# An antibody Fv against an ester cyclase, one trial at a time

The starting design is an antibody Fv that lies across the strands and loops of an ester cyclase from Ktedonobacter.

Target: MAMREETNKAIIRLLMEQWNKKDLEAFFDGFASECVFRVVQSYDSPLTRDDFKNLMSTASAAFPDMIITVEHEMAEGDHVAIRVLNYGTHTGDQWEGIPATYKQVAYREMVTFRLNTEGKIVEWIYHPDLFTLFQQLSLKNESAS

Starting design: VH: EVQLQQSGAELVKPGASVKLSCTASGFTDKNLFIHWVKQRPEQGLEWIGRILIRFGATKYDPKFQGKATITADTSSNTAYLQLSSLTSEDTAVYYCARLAKDFYWGQGTTLTVSS VL: DIVLTQSQKFMSTSVGDRVSVTCKASQNVKKVLAWYQQKPGQSPKALIYSASKRASGVPDRFTGSGSGTDFTLTISNVQSEDLAEYFCQQLYSPIYTFGGGTKLEIK

Numbering is sequential along each chain, not by an antibody scheme. Heavy-chain CDR-H2 surrounds target Y87, CDR-H1 meets target Q104, and CDR-H3 joins the light chain around target Y102. Salt bridges link heavy-chain R50 to target D65 and light-chain K30 to target D93. All structures and effects here are computed, not measured in the laboratory.

## The first two heavy-chain loops

Q: What does heavy-chain D29H, in CDR-H1, do?

A: Predicted affinity is lower. D29 only grazes target N141, and the histidine variant cannot be placed reliably. So faint a contact does not explain the loss.

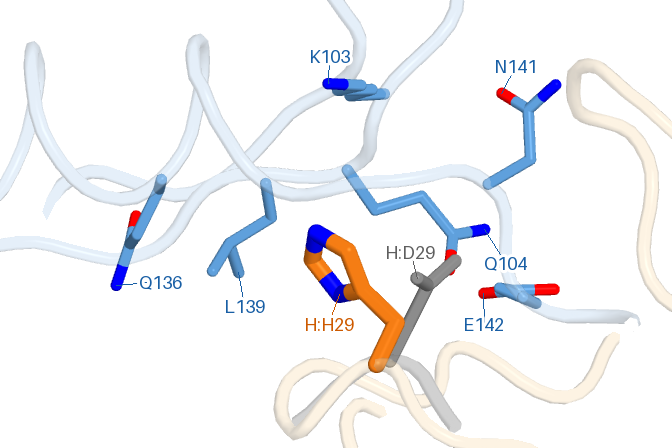
Heavy-chain D29H near target Q104, N141 and E142, with the old side chain gray, the new one orange and target residues blue. Here and below, any dashes link polar atoms that lie close in one sampled model; the description keeps to bonds found in a majority of the models.

Q: What about heavy-chain A57G, in CDR-H2?

A: It is predicted to bind far more weakly. A57 rests against target Y87, and the variant's placement is uncertain. Glycine removes a methyl group and adds flexibility, either of which could matter.

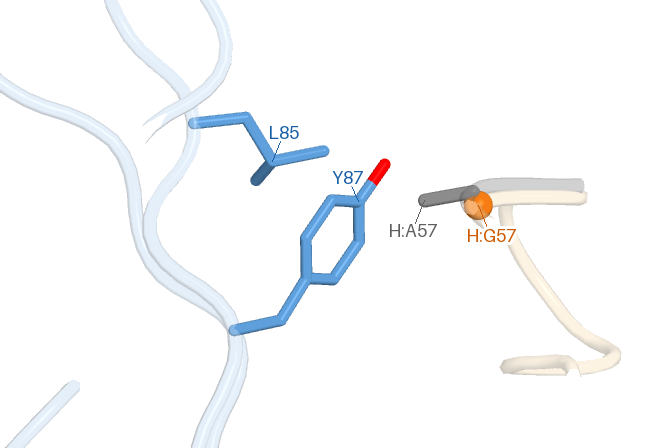
Heavy-chain A57G with target L85 and Y87.

Q: How does heavy-chain F33Y fare in CDR-H1?

A: It is predicted to impair binding greatly. F33 fits against target Y87, G88 and Q104, with a backbone hydrogen bond to Q104. No reliable complex emerges with tyrosine, whose hydroxyl may find neither room nor a partner.

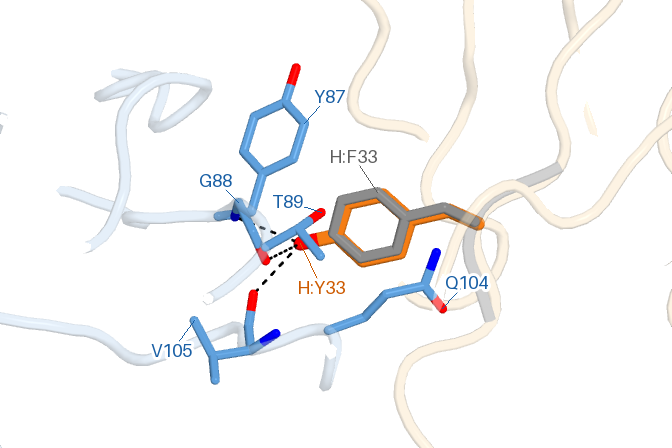
Heavy-chain F33Y with target Y87, G88 and Q104.

Q: What follows from heavy-chain L52K+F55W, both in CDR-H2?

A: Predicted affinity is much lower. L52 touches target Y87, while F55 covers target L85, A106 and R108. The variant's position is doubtful; added charge or added bulk could be responsible.

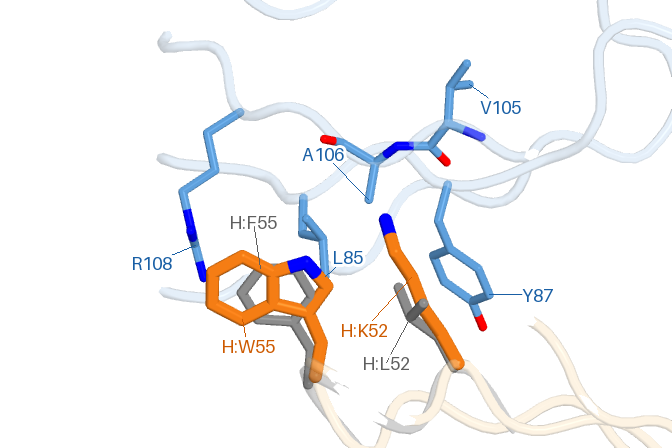
Heavy-chain L52K+F55W laid onto the earlier design's pose, with target L85, Y87 and R108.

## CDR-H3 and the surrounding contacts

Q: What happens with heavy-chain D102P, in CDR-H3?

A: It is predicted to stabilize the complex and becomes the best design so far. Neither residue holds a lasting target contact. Elsewhere, light-chain L91 settles against target T91 and heavy-chain F55 leaves target A106. Proline may act indirectly by stiffening the loop.

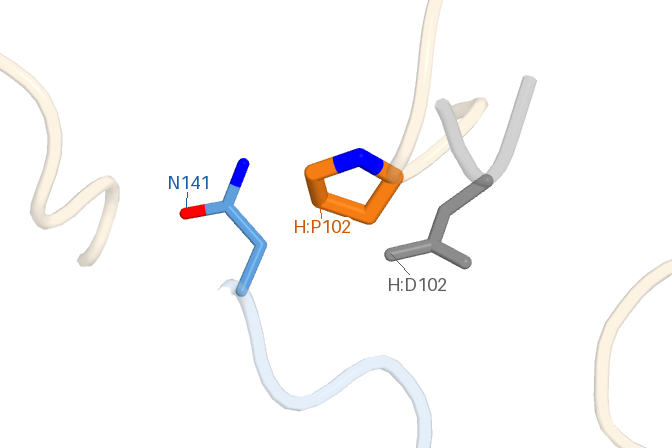
Heavy-chain D102P with target N141.

Q: How does heavy-chain A100I + light-chain Y49R compare?

A: Predicted affinity is about unchanged, and the pair is dropped. In CDR-H3, isoleucine reaches beyond target Q104 to T89 and Y102, but the framework arginine only brushes Y102, where tyrosine lay against it. Heavy-chain F33 and K101 lose backbone hydrogen bonds, so gains and losses may cancel.

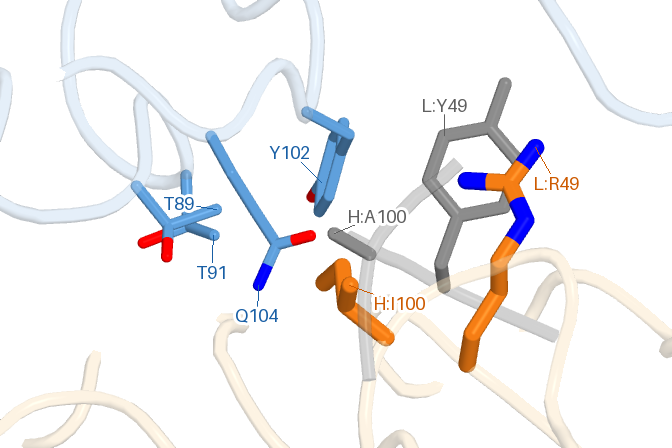
Heavy-chain A100I + light-chain Y49R with target T89, Y102 and Q104.

Q: What comes of heavy-chain N31R+A57Y, in CDR-H1 and CDR-H2?

A: The pair is computed to be strongly unfavorable. Like asparagine, arginine engages target Q104 and Q136. Tyrosine extends from target Y87 to T69 and L85 and hydrogen-bonds to E71, while light-chain L91 loses a backbone bond to target T91. These contacts do not explain so large a drop.

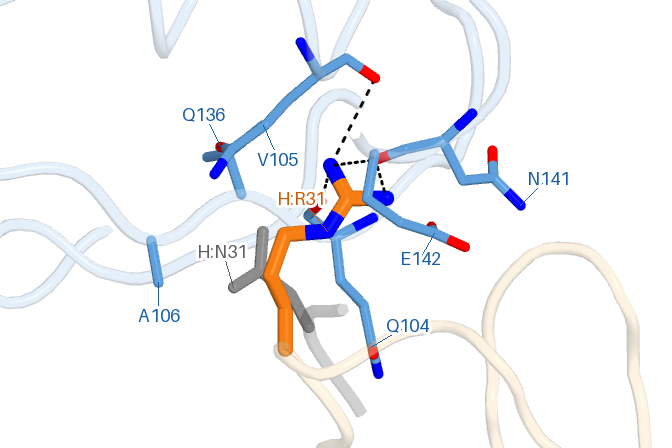
Heavy-chain N31R with target Q104, V105 and Q136.

Q: What does the framework mutation light-chain Y49G do?

A: It is predicted to destabilize the complex severely. Y49 lies against target Y102, and the glycine variant has no dependable placement. Removing the side chain probably leaves that ring poorly supported.

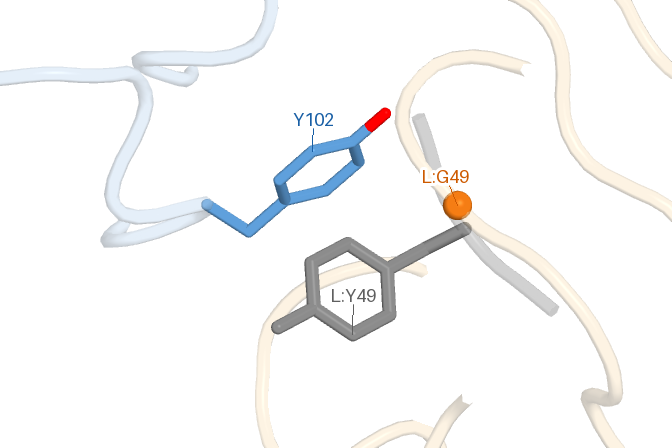
Light-chain Y49G with target Y102.

Q: And heavy-chain T58A+L99V, in CDR-H2 and CDR-H3?

A: Predicted affinity is far lower, and the complex cannot be modelled with confidence. T58 bonds to target Y87 through its backbone, which alanine retains, and L99 has no regular target contact. Altered loop shape is one possible cause.

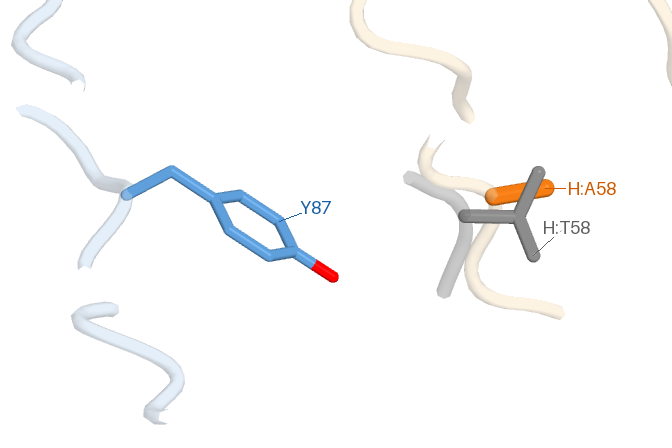
Heavy-chain T58A with target Y87.

## Around target L85 and Y87

Q: What is the effect of heavy-chain F55E?

A: It is predicted to bind more tightly and is carried forward. Glutamate keeps phenylalanine's contact with target L85 and turns the one with R108 into a salt bridge, which apparently outweighs the nearby negative charge of target E71. Heavy-chain T28 and R50 also gain hydrogen bonds, to target E142 and the Y87 backbone respectively.

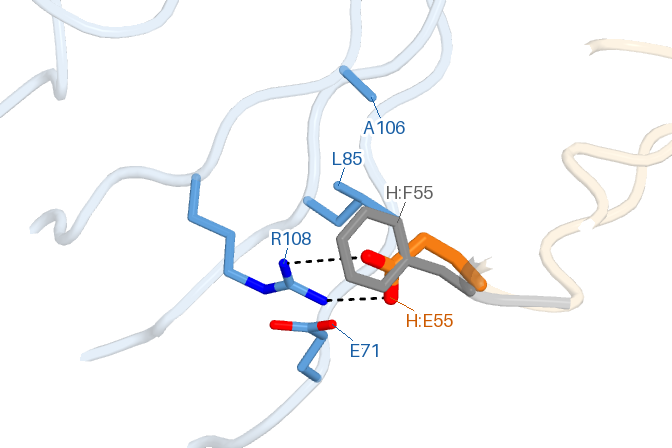
Heavy-chain F55E with target E71, L85 and R108.

Q: How does heavy-chain L52I+K59R fare in CDR-H2?

A: These mutations are predicted to impair binding heavily. L52 meets target Y87 and K59 meets target I67, but the variant's arrangement is unclear. Both swaps preserve chemical class, so shape may matter at one or both sites.

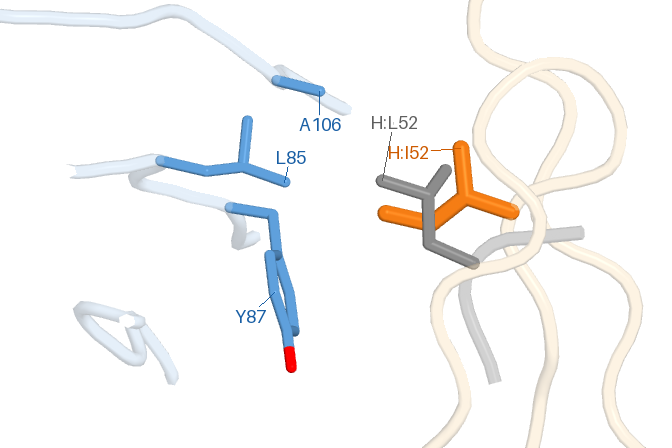
Heavy-chain L52I with target L85, Y87 and A106.

Q: What about heavy-chain F33L+A57V?

A: Predicted affinity is higher, making this the best design so far. Leucine keeps phenylalanine's contacts, while valine spreads from target Y87 to T69 and L85. Heavy-chain R98 gains contact with target Q104, though R50 loses its bond to the Y87 backbone. A closer nonpolar fit is plausible, but neither mutation can be credited alone.

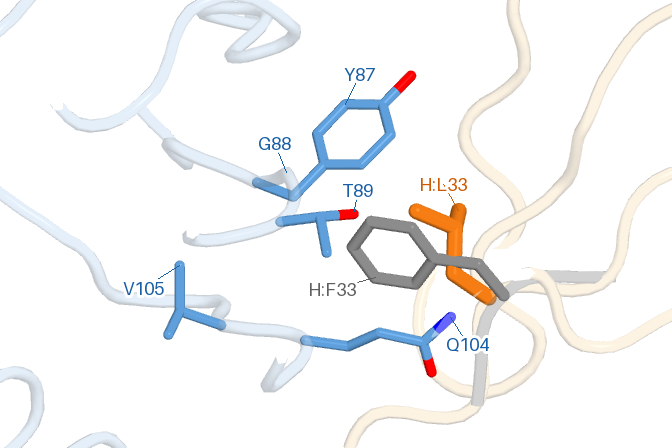
Heavy-chain F33L with target Y87, G88 and Q104.

Q: What does heavy-chain V57G do here?

A: It is computed to be highly unfavorable. Glycine gives up valine's contacts with target T69 and L85 and hardly reaches Y87. More distant contacts go too, including the heavy-chain N31 bond to target Q136. Together with A57G, this suggests the position needs a side chain.

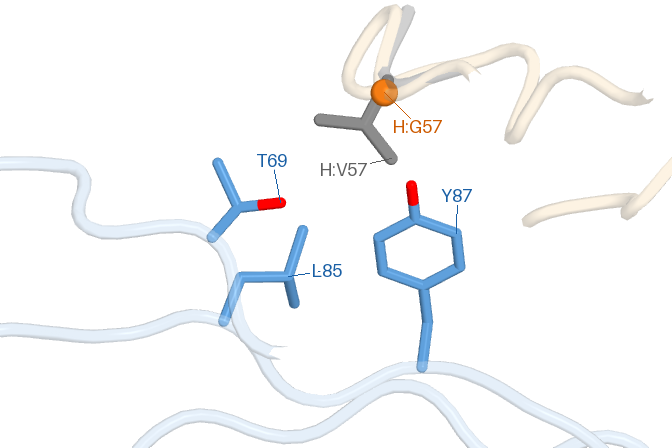
Heavy-chain V57G with target T69, L85 and Y87.

## Across the light- and heavy-chain loops

Q: What happens with light-chain L33W, in CDR-L1?

A: Predicted affinity stays much the same, so leucine remains. Both side chains merely skim target Y102, and light-chain L91 loses its backbone bond to target T91. The larger ring appears to add nothing.

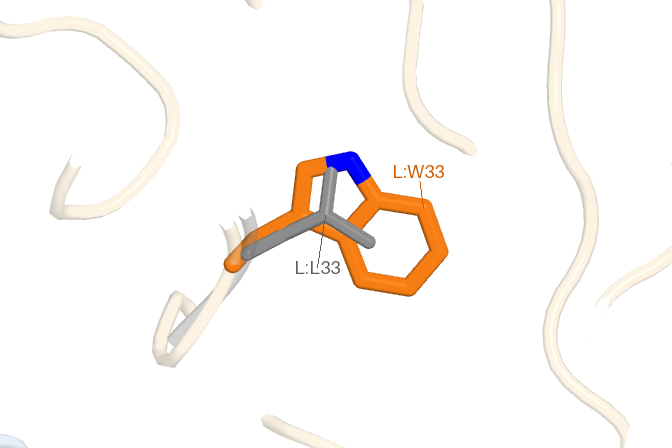
Light-chain L33W, with no target residue close enough to be drawn.

Q: How does heavy-chain D29L compare?

A: It is predicted to bind much more weakly, with no trustworthy placement. D29 now has no persistent target contact, so contacts offer no explanation. Since histidine also fares poorly, aspartate may help shape CDR-H1.

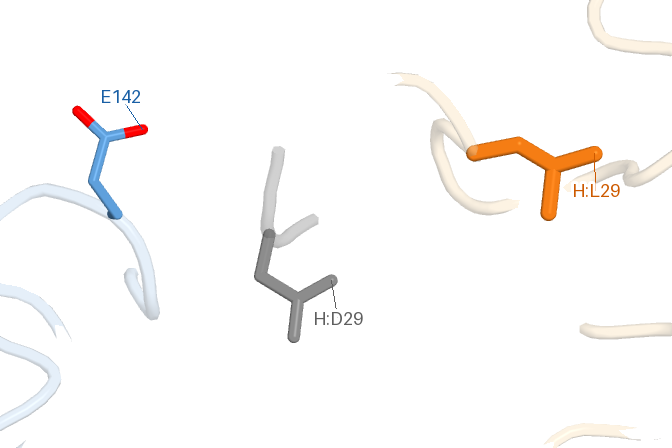
Heavy-chain D29L laid onto the earlier design's pose, with target E142.

Q: What comes of heavy-chain R54K+K59F, both in CDR-H2?

A: The pair is predicted to improve binding and is kept. Neither residue at position 54 consistently reaches the target. Phenylalanine takes over lysine's contact with target I67, plausibly a better match for that nonpolar residue, although it is not tested alone. Heavy-chain R50 regains its bond to the target Y87 backbone, while V57 leaves target T69.

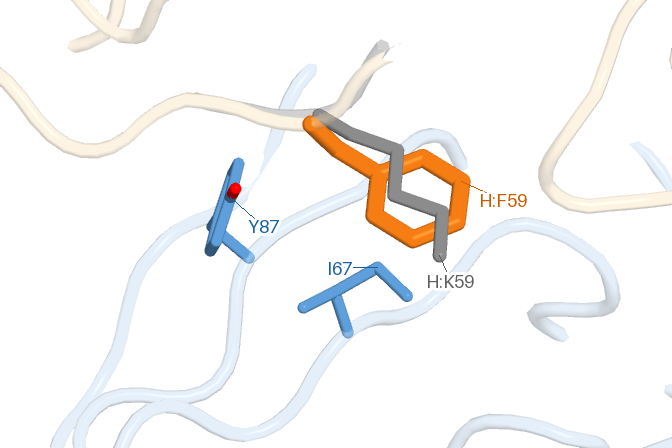
Heavy-chain K59F with target I67 and Y87.

Q: What follows from heavy-chain N31S+L33N, both in CDR-H1?

A: Predicted affinity is lower, so the pair is dropped. Both positions keep a backbone bond to target Q104, but serine loses asparagine's contacts with target V105, A106 and Q136, and the new asparagine loses leucine's fit against G88 and Q104. The heavy-chain E55 salt bridge also disappears. These side chains may cover too little surface.

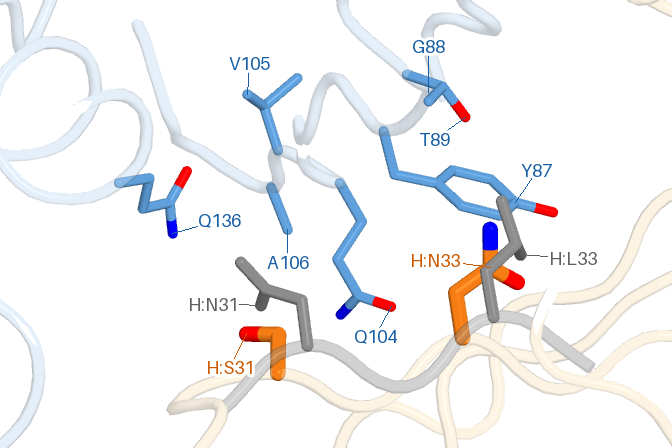
Heavy-chain N31S+L33N with target Y87, G88, Q104 and Q136.

## The whole interface

The best design overall carries heavy-chain F33L+R54K+F55E+A57V+K59F+D102P and the original light chain. It is predicted to bind far more tightly than the start, with a confidently modelled interface.

Final design: VH: EVQLQQSGAELVKPGASVKLSCTASGFTDKNLLIHWVKQRPEQGLEWIGRILIKEGVTFYDPKFQGKATITADTSSNTAYLQLSSLTSEDTAVYYCARLAKPFYWGQGTTLTVSS VL: DIVLTQSQKFMSTSVGDRVSVTCKASQNVKKVLAWYQQKPGQSPKALIYSASKRASGVPDRFTGSGSGTDFTLTISNVQSEDLAEYFCQQLYSPIYTFGGGTKLEIK

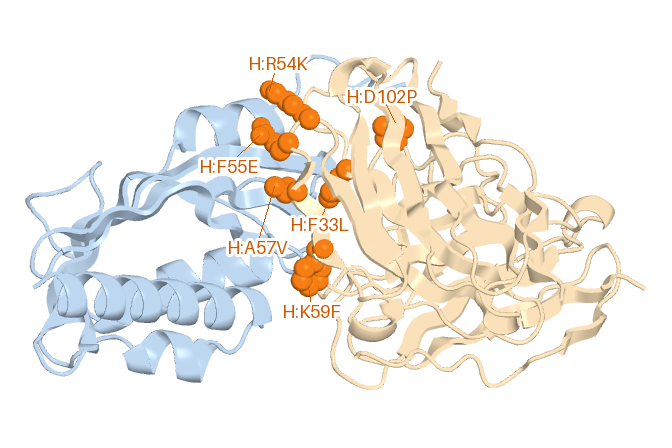
The whole final complex, with the target pale blue, the binder pale orange and side chains that differ from the start as orange spheres.

The predictions favor nonpolar cover for target Y87, L85 and I67, supplied by heavy-chain L33, L52, V57 and F59, though L33, V57 and F59 all arrive in paired trials. They also favor heavy-chain glutamate at 55, opposite target R108, and proline at 102.

Target Q104 is held by heavy-chain N31, L33, R98 and A100, and target Y102 by heavy-chain K101 and F103 and light-chain Y49 and S50. The positive charges of heavy-chain R50 and light-chain K30 complement target D65 and D93, but neither is varied.

The predictions argue against glycine at heavy-chain 57 or light-chain 49, tyrosine at heavy-chain 33, and histidine or leucine at heavy-chain 29. They also favor leaving heavy-chain N31, L52, T58 and L99 alone, although those change only in pairs.